Side-chain replacements in a nanobody directed at a cupredoxin-like domain

A surface loop made of glycine and methionine poses a mixed chemical problem: methionine offers flexible, nonpolar side chains, while glycine offers little but exposed backbone. Such a loop lies at the center of the site examined here, on a cupredoxin-like domain-containing protein from Actinomycetes. The binder is a nanobody, numbered sequentially along its chain rather than by an antibody convention. All structures, and every gain, loss or tie in binding, are computed rather than measured.

Target sequence: MALELAGSPWAASRVAQTVGFSGAPADVAAATVVGGQQMAVITARTGSYSPENVQVRSGVPTTLVVQSVGAQGCVRSFVIRGEQKVLPVHGETRVELGVLQPGRLDYACGMGMYTGVITIV

Starting nanobody: QVQLQESGGGLVQPGGSLRLSCAASGSISSIIAMGWYRQVPGKERELVATITSGGRTLFADSARGRFTISRGNAKNTVYLQMNNLKPEDTAVYYCWSGESPDTMDYTWGQGTQVTVSS

Predicted structure:
Amino acid sequence: MALELAGSPWAASRVAQTVGFSGAPADVAAATVVGGQQMAVITARTGSYSPENVQVRSGVPTTLVVQSVGAQGCVRSFVIRGEQKVLPVHGETRVELGVLQPGRLDYACGMGMYTGVITIV
Amino acid sequence: QVQLQESGGGLVQPGGSLRLSCAASGSISSIIAMGWYRQVPGKERELVATITSGGRTLFADSARGRFTISRGNAKNTVYLQMNNLKPEDTAVYYCWSGESPDTMDYTWGQGTQVTVSS
Repeated sequence: MALELAGSPWAASRVAQTVGFSGAPADVAAATVVGGQQMAVITARTGSYSPENVQVRSGVPTTLVVQSVGAQGCVRSFVIRGEQKVLPVHGETRVELGVLQPGRLDYACGMGMYTGVITIV
Repeated sequence: QVQLQESGGGLVQPGGSLRLSCAASGSISSIIAMGWYRQVPGKERELVATITSGGRTLFADSARGRFTISRGNAKNTVYLQMNNLKPEDTAVYYCWSGESPDTMDYTWGQGTQVTVSS
């Protein structure tokens, strides 16, 4: 049944590419898997992290790339798994998440005002 | 113009509990979030917990399931209930408050020492 597709660039599961869990009208983006490595990308701007929901596959080594585009304020205090990373105003920050189990992984600014979720399927 | 007064730290045996308090005074109506960071000497400080004015909470993975954060009946006091404490929870715990999401200028308390040792 919804078993993941292994090792094929053309055999990506529909579930692994896009999954909306809530029905809320939020941006959802799928991660990219190349050569057994998974990369998810979000953008930090003043007042937001975008998209608010990024879907990734479980069981694949995963890097989160945070692209800062004029980021000011608490978005620069990027918190995931209890670790704070201070983001630049412009530039890229890579966060090595490792191999993830199915579930959800929340991230937020240090004040908790701006949030997002990684949905792991 | 916000001032924070921490209390509740101390020495406790492994498996024990402590309740930290942080009382805010001054321009408290401007506060949009409060929380706790902790710092072990020689290491970077780490978030422990956040509570927003709307009641949303955020926890570090190391604290999830063992710690809770709440606002007191006066709404100007925040509590961190720490249960099942472990030696690795030993740190200085700093209360903080935030008044604008568009700046990283938090108000910080002076810190309270928590020591978990037999």

At the start, the binder's Ile32, Ala33, Thr50, Trp96 and Tyr106 surround the target's Met111. The binder's Thr50 and Arg56 hydrogen-bond to the backbone of target Gly110 and Gly112, respectively, and its Pro101 meets target Cys74, Met113 and Tyr114. Each design is compared with the parent, the best sequence up to that point.

With tyrosine in place of Gly98 in CDR3, predicted affinity falls sharply. The glycine only grazes target Met111, and the variant cannot be placed reliably on the target. There may be no room for a ring here, or the loop may need glycine's backbone freedom.

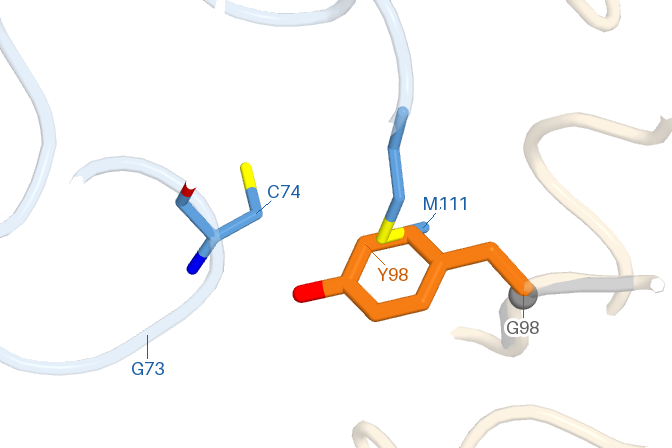
Tyrosine in place of Gly98, overlaid on the parent's pose near target Gly73, Cys74 and Met111, with the old residue gray, the new one orange and the target's residues blue. The close-ups each come from a single predicted structure, whose polar contacts are dashed; some don't hold up in repeat predictions, and the text doesn't count them.

Asparagine in place of Ser100, also in CDR3, gives a better predicted binder. Either residue only brushes target Met111, so local contacts do not explain the gain. The pose shifts, however: binder Ile28 and Ile31 now meet target Pro9 and Trp10, and binder Ser29 makes a backbone hydrogen bond with target Ala11, while binder Met104 leaves target Arg76. This design becomes the parent.

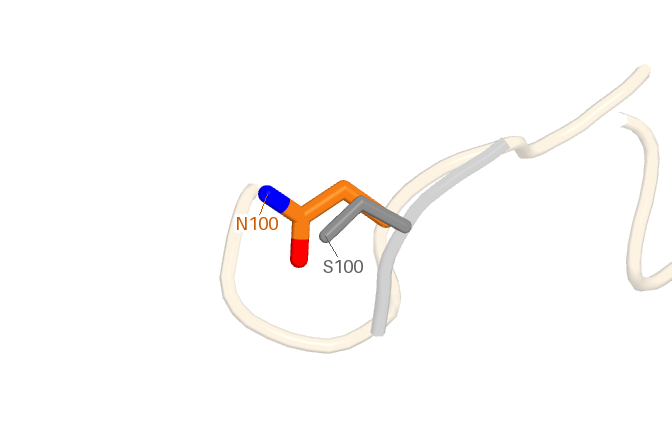
Asparagine in place of Ser100, with the old binder overlaid on the new pose and no target residue close enough to be drawn.

A design with glutamate in place of Gly55, lysine in place of Leu58, threonine in place of Trp96 and serine in place of Asp102 underperforms badly in silico. No dependable pose emerges. In the parent, Leu58 covers target Ala108 and Gly110, Trp96 lies against target Met111, and Asp102 hydrogen-bonds to target Tyr114. Any of these may be missed, and no single replacement can be blamed.

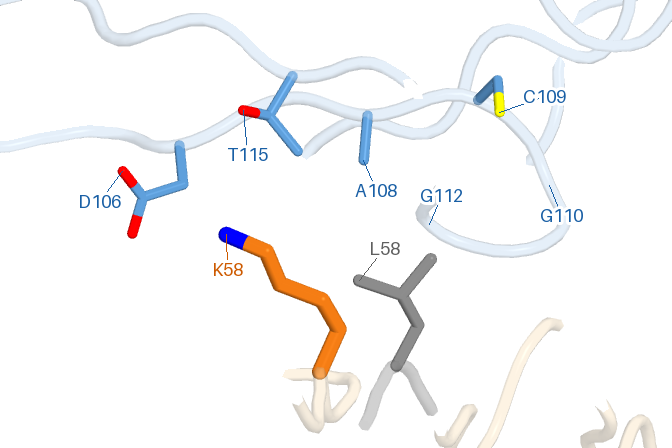
Lysine in place of Leu58, near target Ala108, Gly110 and Gly112.

Tyrosine in place of Ile32 in CDR1 reduces predicted binding. The isoleucine touches target Met111 and Met113, whereas the tyrosine keeps Met113 and reaches Ala11. Binder Tyr37 and Leu47 gain contacts with target Gln84 and Val79, but the backbone hydrogen bond between binder Asp61 and target Gly82 is lost, as is binder Ile28's contact with target Pro9. The bulky ring may disturb how the nanobody sits.

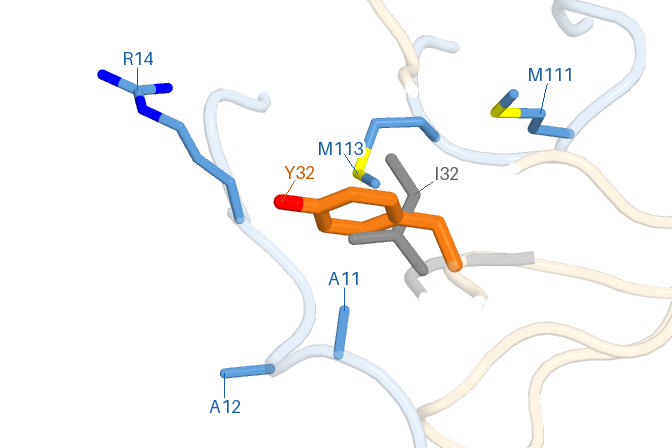
Tyrosine in place of Ile32, near target Ala11, Met111 and Met113.

Combining glycine in place of Ala33, leucine in place of Met34 and serine in place of Thr50 yields a much poorer predicted binder. Its position on the target is uncertain. The parent's Ala33 and Thr50 both touch target Met111, and its Met34 touches target Trp10. Removing methyl groups beside Met111 could loosen the fit, although the replacements are not tested separately.

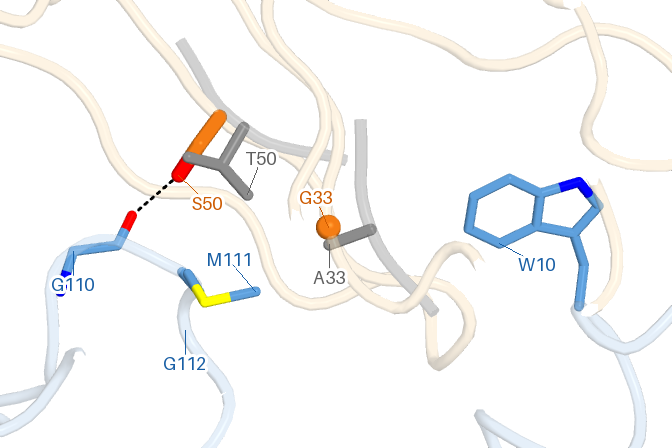
Serine in place of Thr50 and glycine in place of Ala33, near target Trp10, Gly110 and Met111.

Phenylalanine in place of Pro101 in CDR3 comes out far behind in the prediction. The proline nestles among target Met111, Met113 and Tyr114 and makes a backbone hydrogen bond with target Cys74, while the variant finds no convincing binding mode. Proline's compact ring probably both fits this space and stiffens the loop.

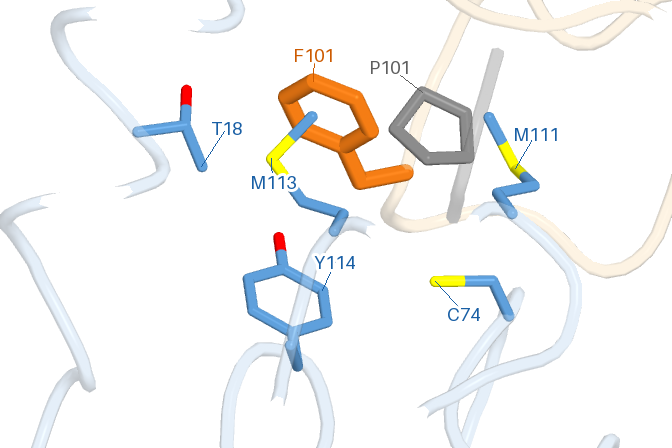
Phenylalanine in place of Pro101, near target Cys74, Met111, Met113 and Tyr114.

With alanine in place of Ser29, leucine in place of Gly54, threonine in place of Asp102 and arginine in place of Thr103, predicted affinity falls steeply. No trustworthy complex is obtained. The parent's Asp102 contacts target Thr46 and hydrogen-bonds to Tyr114, and its Thr103 skims target Gly73 and Cys74. Losing the carboxylate is one plausible cause, as is added bulk at binder position 54 or 103.

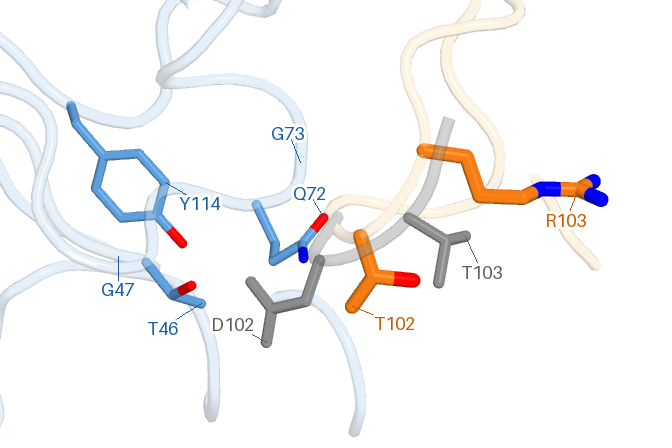
Threonine in place of Asp102 and arginine in place of Thr103, near target Thr46, Gly73 and Tyr114.

Isoleucine in place of Pro101 underperforms in silico. It keeps the backbone hydrogen bond to target Cys74 and the contacts with Met113 and Tyr114, but loses Met111. The pose shifts, restoring binder Met104's contact with target Arg76 and undoing the CDR1 contacts with target Pro9, Trp10 and Ala11. Nonpolar character alone does not appear to substitute for proline's shape.

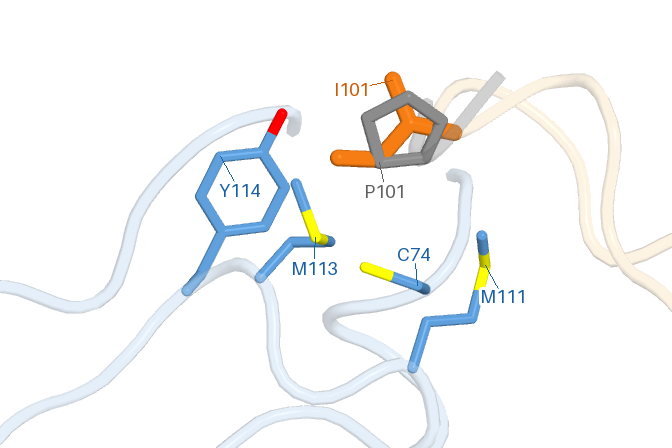
Isoleucine in place of Pro101, near target Cys74, Met111, Met113 and Tyr114.

When a design carries valine in place of Thr52, serine in place of Phe59, tyrosine in place of Pro101 and methionine in place of Tyr106, predicted binding is greatly reduced. The pose is unresolved. In the parent, Thr52 rests on target Gly112, and Pro101 and Tyr106 on target Met111. The phenylalanine result makes the aromatic ring at position 101 a suspect, though the other replacements may contribute.

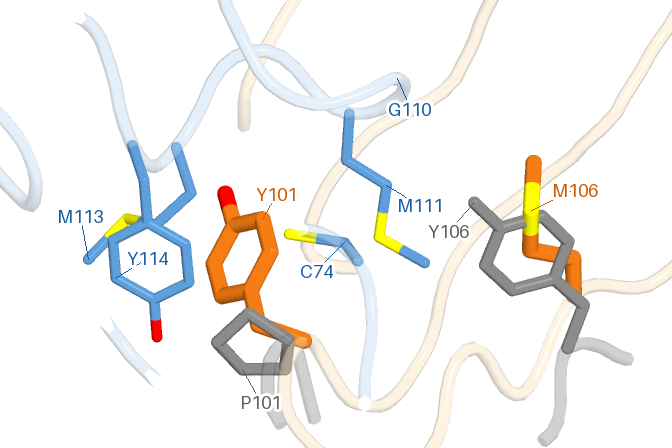
Tyrosine in place of Pro101 and methionine in place of Tyr106, near target Met111, Met113 and Tyr114.

With asparagine in place of Thr52 in CDR2, predicted affinity rises. Where threonine simply rests against target Gly112, asparagine hydrogen-bonds to the backbone of both Met111 and Gly112. Binder Arg56 also settles against target Gly112 and Thr115, while binder Ile51 leaves target Trp10. A short amide seems well matched to this exposed backbone, and the design becomes the parent.

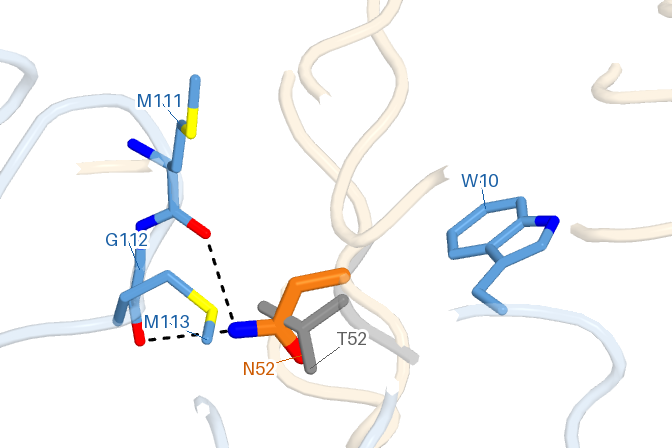
Asparagine in place of Thr52, near target Met111, Gly112 and Met113.

Valine in place of Ile32, tyrosine in place of Arg56, valine in place of Leu58 and aspartate in place of Glu99 together leave predicted binding essentially unchanged. Binder Tyr56 gives up arginine's hydrogen bond to target Gly112 but adds contacts with Phe21 and Ala108. Binder Val58 trades target Ala108 and Gly110 for Val79, and position 99 still has no lasting contact. Binder Val32 loses target Met111, and binder Asn52 no longer hydrogen-bonds to it. Gains and losses may cancel, and the parent is retained.

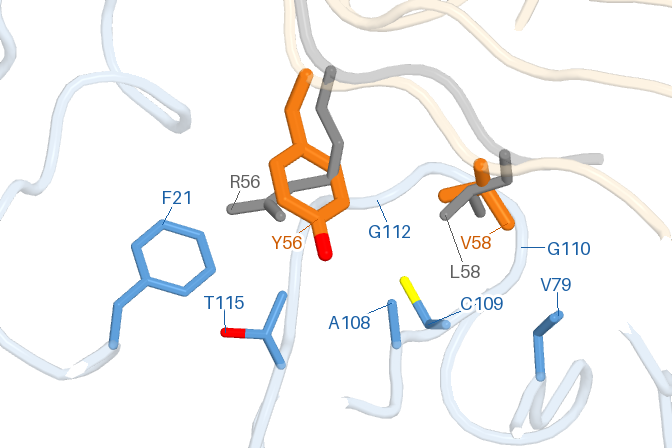
Tyrosine in place of Arg56 and valine in place of Leu58, near target Phe21, Val79, Ala108 and Gly112.

Tryptophan in place of Pro101 is a far poorer predicted binder. It retains the backbone hydrogen bond to target Cys74 and the contact with Tyr114, but loses Arg14 and Met113. Its neighbor in the binder, Asp102, lets go of target Thr46 and Tyr114, which suggests that the large ring displaces the loop. A regained contact between binder Met104 and target Arg76 does not compensate.

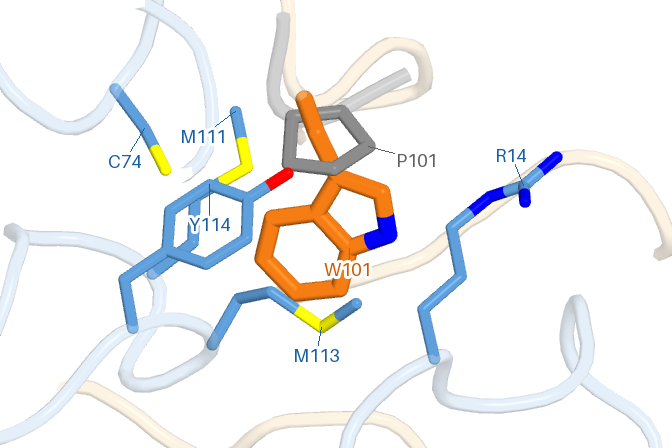
Tryptophan in place of Pro101, near target Arg14, Cys74, Met113 and Tyr114.

Tyrosine in place of Asn52 lowers predicted affinity greatly. The variant has no well-defined pose, whereas asparagine bonds to the backbone of target Met111 and Gly112. Tyrosine can also hydrogen-bond, but its hydroxyl probably lies too far out, on too large a ring.

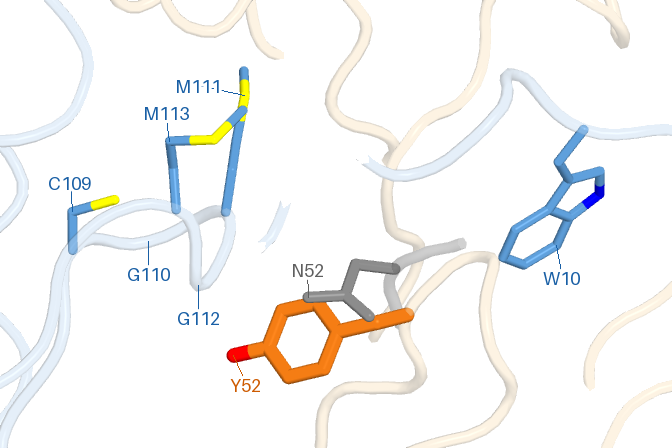
Tyrosine in place of Asn52, near target Gly110, Met111 and Gly112.

Valine in place of Asn52 comes out far behind in the prediction, with no reliable placement. Its side chain cannot make the amide's hydrogen bonds to the target backbone. Because the similarly shaped threonine supports a modelled complex, this position appears to need polarity as well as small size.

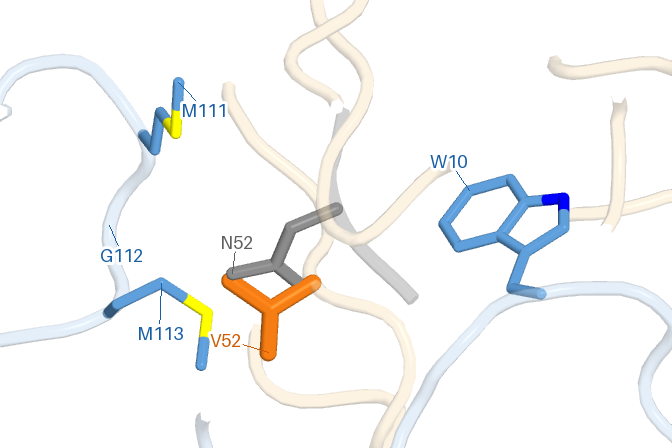
Valine in place of Asn52, near target Met111, Gly112 and Met113.

A design with threonine in place of Ile32, isoleucine in place of Leu58 and valine in place of Thr103 outperforms the parent in silico. Binder Ile58 leaves target Ala108 and spans Val79, Gly110 and Gly112. Binder Thr32 now only grazes the target methionines, and binder Val103 barely reaches target Gly73. The pose shifts, and binder Tyr37 hydrogen-bonds to target Gln84 as binder Ser29 and Ile31 lose their backbone bonds with target Ala11. The reseating may account for the gain, which cannot be assigned to one replacement. All three pass into the new parent.

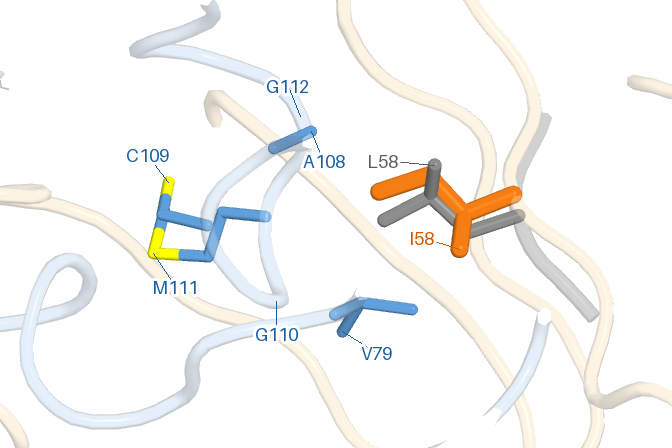
Isoleucine in place of Leu58, near target Val79, Gly110 and Gly112.

With valine in place of Ser30, asparagine in place of Ser53, leucine in place of Phe59 and leucine in place of Tyr106, predicted binding is improved. The contacts do not show why. Binder Asn53 gains a faint touch on target Met113, Leu59 stays marginally near target Gly82, and Val30 makes no lasting contact. Binder position 106 actually loses target Met111, and binder Ile58 loses target Gly112. All four replacements are carried forward.

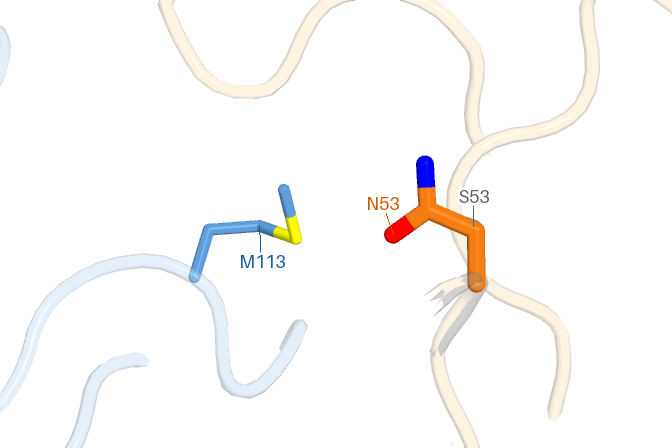
Asparagine in place of Ser53, near target Met113.

Methionine in place of Asn52, histidine in place of Arg56, tyrosine in place of Ile58 and aspartate in place of Leu106 make a much poorer predicted binder. No credible pose is found. In the parent, Asn52 and Arg56 bond to the target loop's backbone, Ile58 covers target Val79 and Gly110, and Leu106 has no lasting contact. Loss of the amide at position 52 is a likely contributor, given the single replacements there.

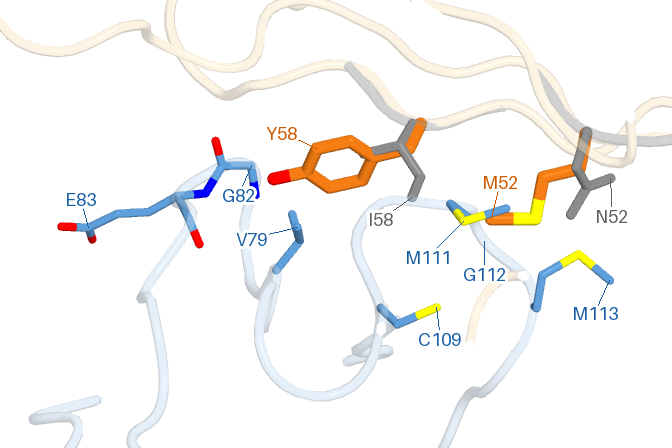
Methionine in place of Asn52 and tyrosine in place of Ile58, overlaid on the parent's pose near target Val79, Met111 and Gly112.

The best design overall carries Val30, Thr32, Asn52, Asn53, Ile58, Leu59, Asn100, Val103 and Leu106. It comes out far ahead of the starting nanobody in the prediction, and its interface is modelled with confidence.

Final nanobody: QVQLQESGGGLVQPGGSLRLSCAASGSISVITAMGWYRQVPGKERELVATINNGGRTILADSARGRFTISRGNAKNTVYLQMNNLKPEDTAVYYCWSGENPDVMDLTWGQGTQVTVSS

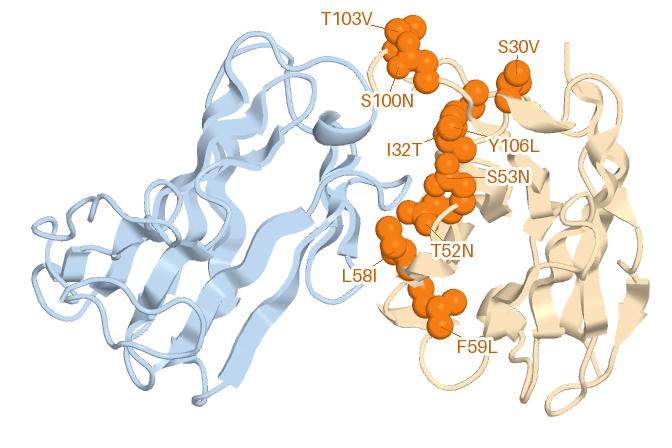
The whole final complex, with the target pale blue, the binder pale orange and the side chains that differ from the start as orange spheres.

For this target, the predictions favor a binder that hydrogen-bonds to the backbone from Gly110 to Gly112 while enclosing Met111. In the binder, Thr50, Asn52 and Arg56 supply the hydrogen bonds, with a short polar amide preferred at position 52, and Ala33, Thr50, Trp96 and Pro101 supply the enclosure. Proline is favored over every alternative tried at position 101. Beside it, binder Asp102 bonds to target Tyr114, and binder Met104 meets target Gly73 and Cys74. A branched aliphatic residue appears to suit position 58, over target Val79 and Gly110, while the framework's Tyr37, Asp61 and Arg64 engage target Gln84, Gly82 and Arg81, respectively. The predictions disfavor aromatic rings at binder positions 32, 52, 98 and 101, and a nonpolar side chain at 52. Support for keeping Ala33, Thr50, Trp96 and Asp102 is less direct, because they are replaced only in combinations.